The target is a DUF1883 domain-containing protein.

Target sequence: MSEKSFVEYAWDFLERGSVLVVTLSGPANLRLMDPENFAAYQDGEQHKFHGGLARRAPYRIKVPRSGPWYLAIDLDGLGTRGVRHSVDVQEPVKFEP

Starting nanobody (VHH), numbered sequentially along the chain: EVQLVESGGGLVQPGRSLTLSCAASGFTFEWSYMGWYRQAPGKQRELVALIFIRRINYADSVKGRFTISRDNAKNSIYLQMNSLRPEDTALYYCAKIEGYVNGDVNGGKYYWGQGTQVTVSS

A model of the two together, with the target as the first chain:
Amino acid sequence: MSEKSFVEYAWDFLERGSVLVVTLSGPANLRLMDPENFAAYQDGEQHKFHGGLARRAPYRIKVPRSGPWYLAIDLDGLGTRGVRHSVDVQEPVKFEP
Amino acid sequence: EVQLVESGGGLVQPGRSLTLSCAASGFTFEWSYMGWYRQAPGKQRELVALIFIRRINYADSVKGRFTISRDNAKNSIYLQMNSLRPEDTALYYCAKIEGYVNGDVNGGKYYWGQGTQVTVSS
């Protein structure tokens, strides 16, 4: 197992309006990022993300635009250890004529 | 539809080299986690190498001998295998990985090719 300080989920494509439903056993930081911001996050540089500190589960994050997305789950600034995690992807509700 | 097509396998003597190729289609290649896995008879499928953008990880058993690379223009990944040993004999699979990424075939959703056979013997 690598020495990562975060847990990583990756999708090469998520449709706008999809919802990531994150189940956690304790508080954690959730950072949904596009490829450029995820690369910056991995390098310890400034980055933009969607999500934030999840104090309750399930935590829901809406995908703001179609394309590749990466979710990092980390415990930076938190006193917790060993948070269990899972993610379900709910597709957007489609309205058809 | 995700398609992965491996090629380049064959029968080689110990100490020789082979290059495996995997042509990919049906998904956004440049942003995908991809890798090579192998399965010897009677064993579980195991990680050989992973590649994502600039990040590369190798199984300990192949470090220093194998090199994974990616060519976005050709939608292909490659595995350069040097100093081959009889224990490298296996069916080699190209993989695309989605969801939880930890190297374990049970961790995320895996899309597999059909495999290409590498046999290392005298």

Every structure and binding outcome here is a prediction drawn from a modeled interface, and none was measured.

## Round 1: position 32

Changing the binder's serine 32 to arginine, in CDR1, was predicted to destabilize the complex greatly. Ser32 had only grazed the target's Asp12, and with arginine the binder could not be placed reliably. A positive charge beside an aspartate looks attractive, but there was probably no room for so long a side chain. The starting design remained the parent, the best design so far and the basis for the next change.

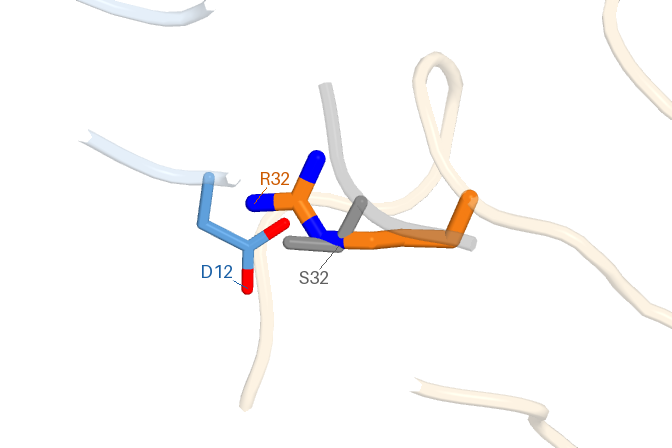
Serine 32 to arginine, with the old side chain in gray, the new one in orange and the target's Asp12 in blue. Only one of the repeated predictions is pictured each time, with dashes for its possible hydrogen bonds; the description keeps to bonds found in a majority of the models.

## Round 2: positions 32, 96 and 98

Serine 32 to isoleucine was combined with lysine 96 to asparagine and glutamate 98 to glutamine in CDR3, giving a far poorer predicted binder. In the parent, Lys96 formed a salt bridge with the target's Asp12, while Glu98 lay against target Trp11 with its negative charge close to Asp12. The variant had no dependable pose. Losing the bridge or crowding position 32 may have outweighed any relief of repulsion.

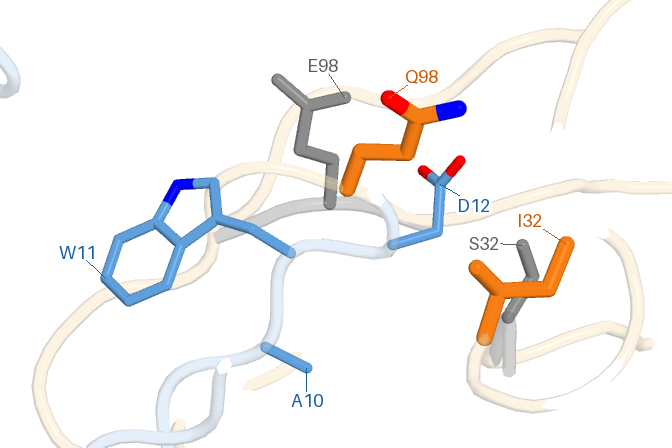
Glutamate 98 to glutamine and serine 32 to isoleucine, laid onto the parent's pose beside target Ala10, Trp11 and Asp12.

## Round 3: position 100

Tyrosine 100 to leucine, in CDR3, brought a large predicted loss. The tyrosine had rested on the target's strand residues Val7, Tyr9 and His85, and without it no convincing complex emerged. Leucine is hydrophobic, but it probably could not cover this patch as a broad, flat ring did.

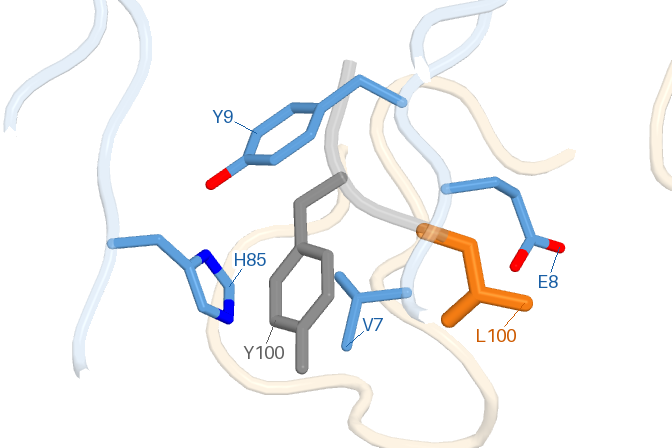
Tyrosine 100 to leucine, with target Val7, Glu8, Tyr9 and His85.

## Round 4: positions 52, 99 and 102

A variant with phenylalanine 52 to tyrosine in CDR2, plus glycine 99 to glutamate and asparagine 102 to arginine in CDR3, was predicted to bind far worse. Phe52 had packed against target Phe38 and Tyr70, Gly99 had shared a backbone hydrogen bond with target Ala10, and Asn102 had made no lasting contact. The variant's placement was uncertain, and no single change could be blamed.

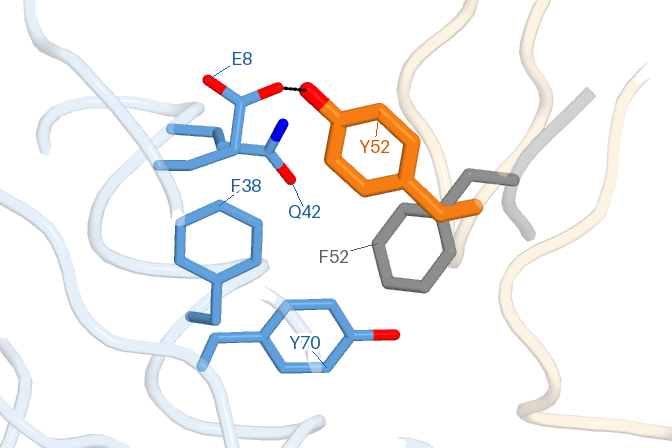
Phenylalanine 52 to tyrosine, among target Glu8, Phe38, Gln42 and Tyr70.

## Round 5: position 52

Phenylalanine 52 to asparagine was predicted to stabilize the complex. The ring's packing against target Phe38 and Tyr70 gave way to light contact with Glu8 and Tyr70, which alone would hardly explain a gain. However, the binder's Arg54 now met Ala39 on a target helix, so a smaller, polar residue may have let the loop settle more comfortably. This variant became the parent.

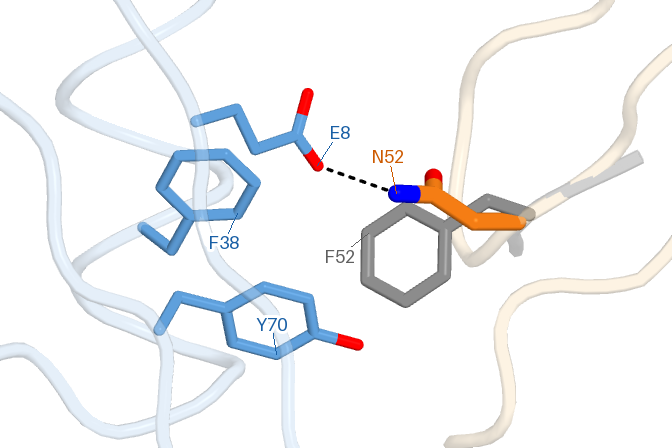
Phenylalanine 52 to asparagine, with target Glu8, Phe38 and Tyr70.

## Round 6: position 32

Serine 32 to alanine produced a large predicted gain. Where serine had only brushed the target's Asp12, alanine packed against it, and the binder's Arg54 added a hydrogen bond to target Gln42. Burying a hydroxyl without a good partner is costly, so a plain methyl group may have suited this tight spot better. Ala32 was carried forward with Asn52.

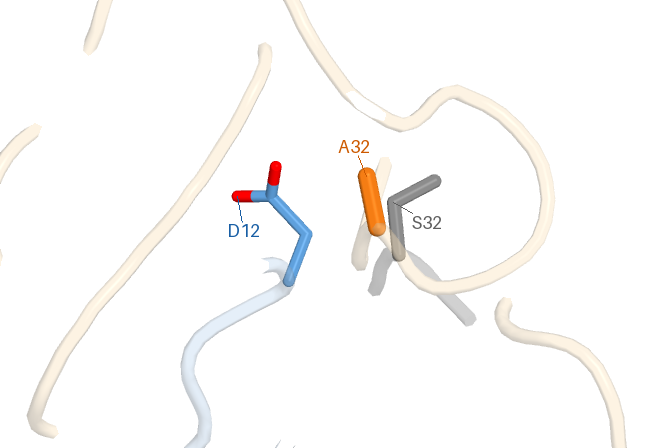
Serine 32 to alanine, beside target Asp12.

## Round 7: positions 28, 31 and 102

Together, threonine 28 to lysine, tryptophan 31 to methionine and asparagine 102 to valine were predicted to destabilize the complex severely. In the parent's CDR1, Thr28 touched target Asp12 and hydrogen-bonded to it through the backbone, while Trp31 covered target Asp12, Pro35 and Pro68. Binder Asn102 had no regular partner. No reliable pose remained. Prolines pack well against aromatic rings, so losing the tryptophan was a plausible cause, though it was not isolated.

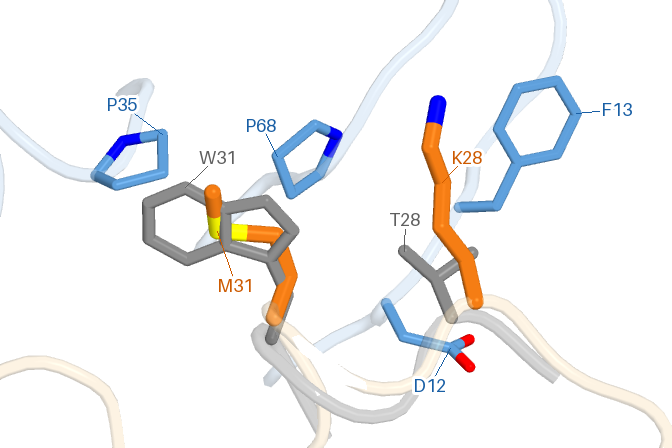
Tryptophan 31 to methionine and threonine 28 to lysine, with target Asp12, Phe13, Pro35 and Pro68.

## Round 8: position 100

With tyrosine 100 to serine, the design was predicted to bind much worse. Serine still reached target Tyr9 but not Val7 or His85. The binder's Asn52 and Val101 gained contacts with target Glu8, yet its Tyr33 lost a hydrogen bond there, and its Thr28 and Ala32 stopped packing against target Asp12. Taken with the leucine result, this suggested that the ring helped seat the whole binder.

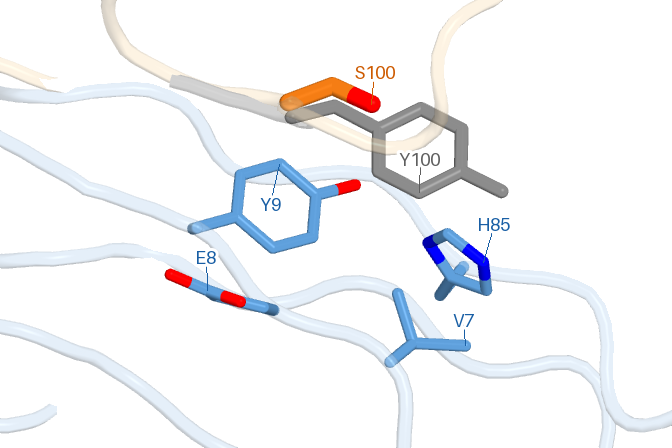
Tyrosine 100 to serine, with target Val7, Glu8, Tyr9 and His85.

## Round 9: positions 28, 57 and 105

Threonine 28 to asparagine, asparagine 57 to leucine and valine 105 to proline made a better predicted binder. Asn28 kept threonine's contacts with target Asp12 and added a hydrogen bond from its side-chain amide to that residue's backbone. In CDR2, position 57 lost a faint contact with target Met1, and in CDR3, position 105 had no steady contact before or after. The new bond offered a likely explanation, but the credit could not be divided. All three changes entered the parent.

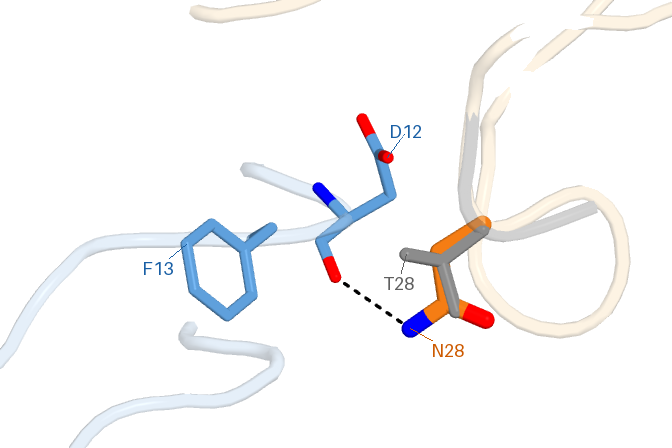
Threonine 28 to asparagine, beside target Asp12 and Phe13.

## Round 10: positions 27, 31 and 32

Phenylalanine 27 to arginine, tryptophan 31 to alanine and alanine 32 to tryptophan, all in CDR1, led to a large predicted loss. Phe27 had merely skimmed target Asp12, whereas Trp31 and Ala32 had both packed against it. The variant could not be positioned with confidence. Moving the large ring along by one residue probably uncovered the target's Pro35 and Pro68 while overfilling the alanine's space.

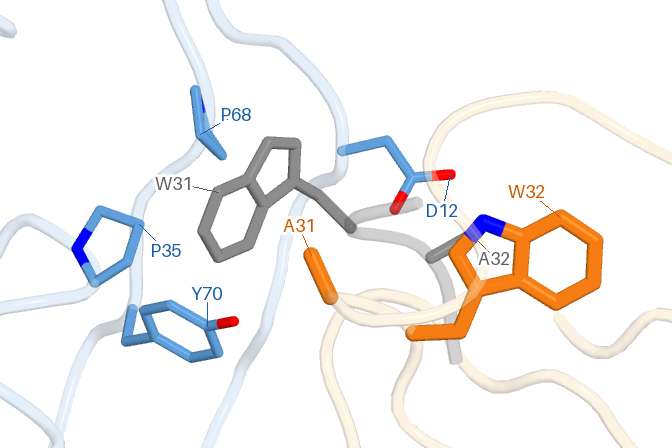
Tryptophan 31 to alanine and alanine 32 to tryptophan, with target Asp12, Pro35, Pro68 and Tyr70.

## Round 11: positions 33, 54 and 101

The combination of tyrosine 33 to phenylalanine, arginine 54 to glycine and valine 101 to threonine was predicted to bind far worse. In CDR1, Tyr33 had hydrogen-bonded to target Glu8 and packed against Glu8 and Ala10; phenylalanine, lacking the hydroxyl, kept none of this. Glycine gave up Arg54's contacts with target Ala39, Gln42 and Asp43, and Thr101 lacked valine's backbone bond to Glu8. New contacts from the binder's Asn52 and Ile53 apparently could not offset losses in all three loops.

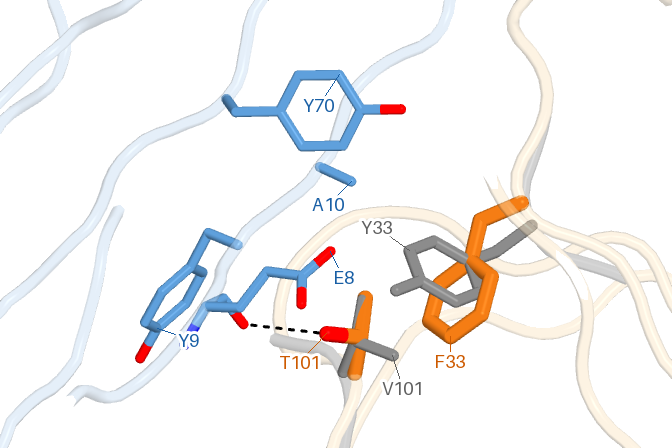
Tyrosine 33 to phenylalanine and valine 101 to threonine, with target Glu8, Tyr9, Ala10 and Tyr70.

## Round 12: position 99

Glycine 99 to aspartate was predicted to destabilize the complex strongly. The glycine had paired backbone to backbone with target Ala10, and the variant found no trustworthy pose. Such pairing draws two chains close together, so the position may have needed glycine's lack of a side chain or its unusual backbone freedom.

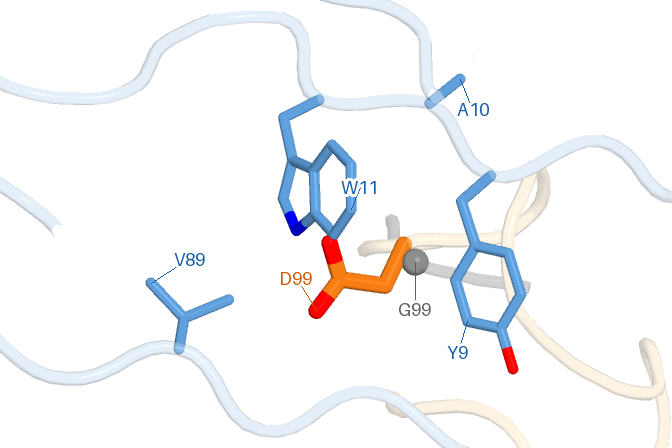
Glycine 99 to aspartate, laid onto the parent's pose near target Tyr9, Ala10, Trp11 and Val89.

## Round 13: positions 27, 33 and 54

Phenylalanine 27 to valine, tyrosine 33 to lysine and arginine 54 to tyrosine yielded a much poorer predicted binder. Val27 still grazed target Asp12, but Lys33 made no lasting contact, although its charge might have suited target Glu8. Tyr54 packed against target Phe38, Ala39 and Tyr70 and hydrogen-bonded to the backbone of Pro35, at the cost of the salt bridge to Asp43. The binder's Asn52 and Val101 also lost hydrogen bonds, while its Arg55 gained one. Added packing seemed a poor exchange for the polar contacts lost.

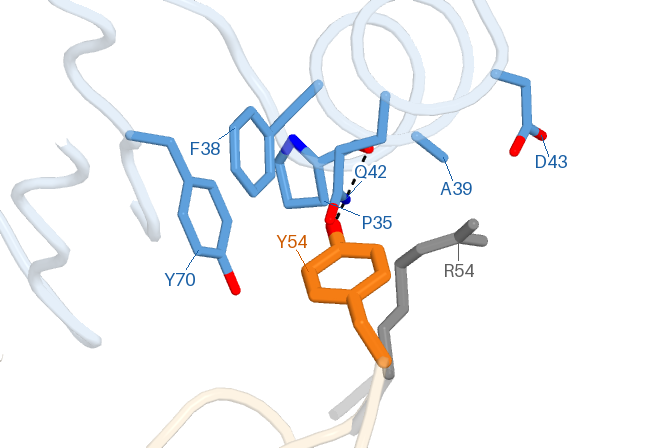
Arginine 54 to tyrosine, with target Pro35, Phe38, Ala39, Gln42, Asp43 and Tyr70.

## Round 14: position 99

Glycine 99 to isoleucine caused a large predicted loss. Isoleucine leaned on target Tyr9, but the backbone bond to Ala10 disappeared and the binder shifted. Its Trp31, Ile53 and Arg55 picked up contacts, while its Asn28, Ala32 and Asn52 lost some. The branched side chain appeared to fit only by displacing the binder.

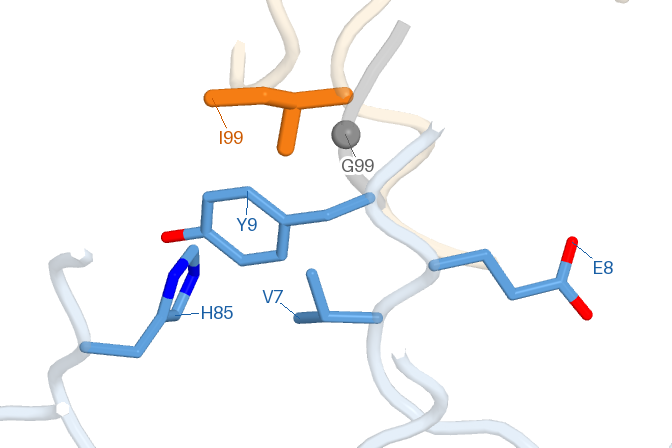
Glycine 99 to isoleucine, with the parent laid onto the new pose near target Val7, Glu8, Tyr9 and His85.

## Round 15: position 31

Tryptophan 31 to tyrosine left predicted binding about the same. Tyrosine covered the same target residues, Asp12, Pro35 and Pro68, which suggested that a smaller aromatic face was enough here. With no clear gain, the parent kept Trp31.

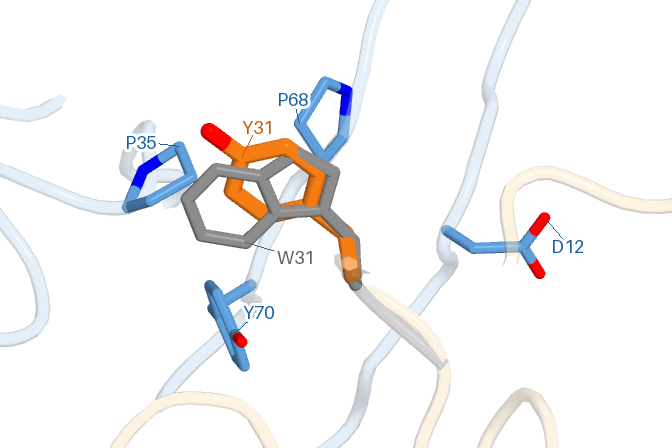
Tryptophan 31 to tyrosine, with target Asp12, Pro35, Pro68 and Tyr70.

## Round 16: position 99

After glycine 99 to leucine, the nanobody was predicted to bind far worse. Leucine traded the backbone bond to target Ala10 for packing against Tyr9 and His85, and the pose moved again. The binder's Glu98 escaped the like charge of target Asp12, but its Ala32 lost packing there and its Arg54 lost the bond to target Gln42. As with isoleucine, the extra hydrophobic contact apparently did not repay the displacement.

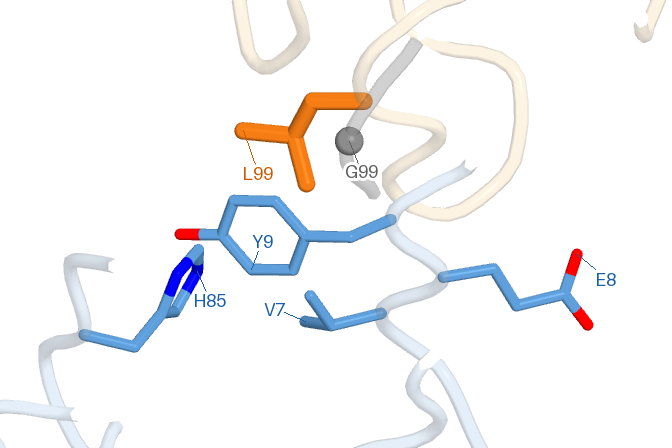
Glycine 99 to leucine, with the parent laid onto the new pose near target Val7, Glu8, Tyr9 and His85.

## Round 17: position 54

Arginine 54 to valine was predicted to destabilize the complex greatly. Valine still touched target Ala39, but a short, nonpolar side chain could supply neither the hydrogen bond to Gln42 nor the salt bridge to Asp43. Because this change came alone, it pointed more directly than earlier rounds to the value of arginine's reach and charge.

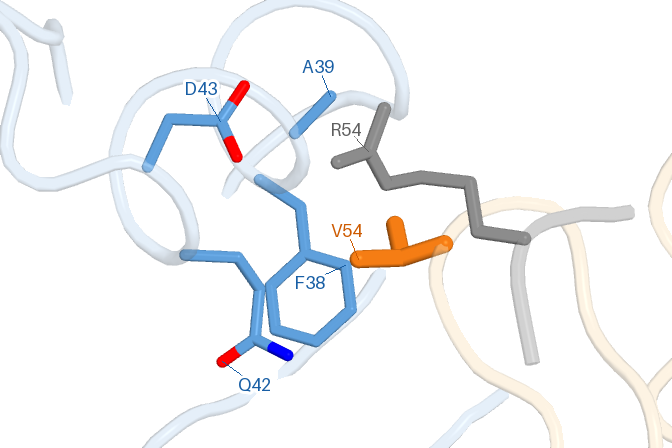
Arginine 54 to valine, with target Phe38, Ala39, Gln42 and Asp43.

## Round 18: position 98

Glutamate 98 to threonine made no appreciable difference to predicted binding. It removed a negative charge near target Asp12 and left only glancing contacts with Ala10, Trp11 and Asp12. The repulsion may have been mild, as it often is when water screens the charges. Glu98 stayed in the parent.

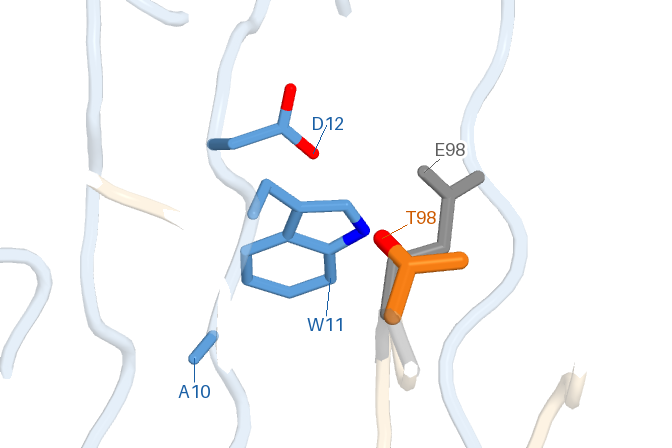
Glutamate 98 to threonine, beside target Ala10, Trp11 and Asp12.

## Round 19: positions 27, 96 and 99

Phenylalanine 27 to glycine, lysine 96 to serine and glycine 99 to asparagine gave a far poorer predicted binder. In the parent, Phe27 had lightly touched target Asp12, Lys96 had formed a salt bridge with it, and Gly99 had paired with target Ala10. No credible pose emerged. The single changes at position 99 suggested that the asparagine could have been enough, though the other changes may have contributed.

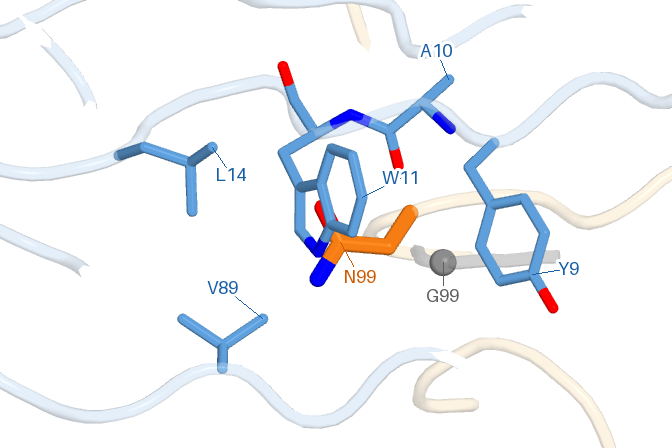
Glycine 99 to asparagine, laid onto the parent's pose near target Tyr9, Ala10, Trp11, Leu14 and Val89.

## The final design and what the target favors

The best design was the parent made in round 9, which was predicted to bind far better than the start and had a confidently modeled interface. It carried threonine 28 to asparagine, serine 32 to alanine, phenylalanine 52 to asparagine, asparagine 57 to leucine and valine 105 to proline.

Final sequence: EVQLVESGGGLVQPGRSLTLSCAASGFNFEWAYMGWYRQAPGKQRELVALINIRRILYADSVKGRFTISRDNAKNSIYLQMNSLRPEDTALYYCAKIEGYVNGDPNGGKYYWGQGTQVTVSS

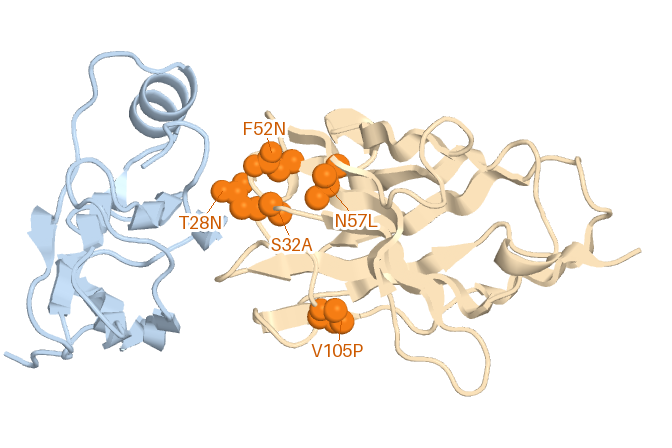
The whole final complex, with the target in pale blue, the binder in pale orange and the side chains that differ from the start as orange spheres.

Along the target's strand, the predictions favored close backbone pairing, with binder Gly99 bonded to target Ala10 and binder Val101 to target Glu8. Between them, they favored the aromatic Tyr100 over leucine or serine for covering target Val7, Tyr9 and His85.

The target's acidic residues were met by hydrogen-bond donors and positive charges: binder Tyr33 and Arg55 at Glu8, binder Asn28 and Lys96 at Asp12, and binder Arg54 at Asp43. Of these, only Arg54 was tested alone. Elsewhere on the binder, the predictions favored a small alanine at 32 and asparagine over phenylalanine at 52. They accepted either tryptophan or tyrosine at 31, and either glutamate or threonine at 98.

They argued against adding a side chain at 99, putting bulk at 32, removing the ring at 100 or giving up the long, charged side chain at 54. New hydrophobic contacts did not make a better predicted binder when they came at the expense of backbone pairing.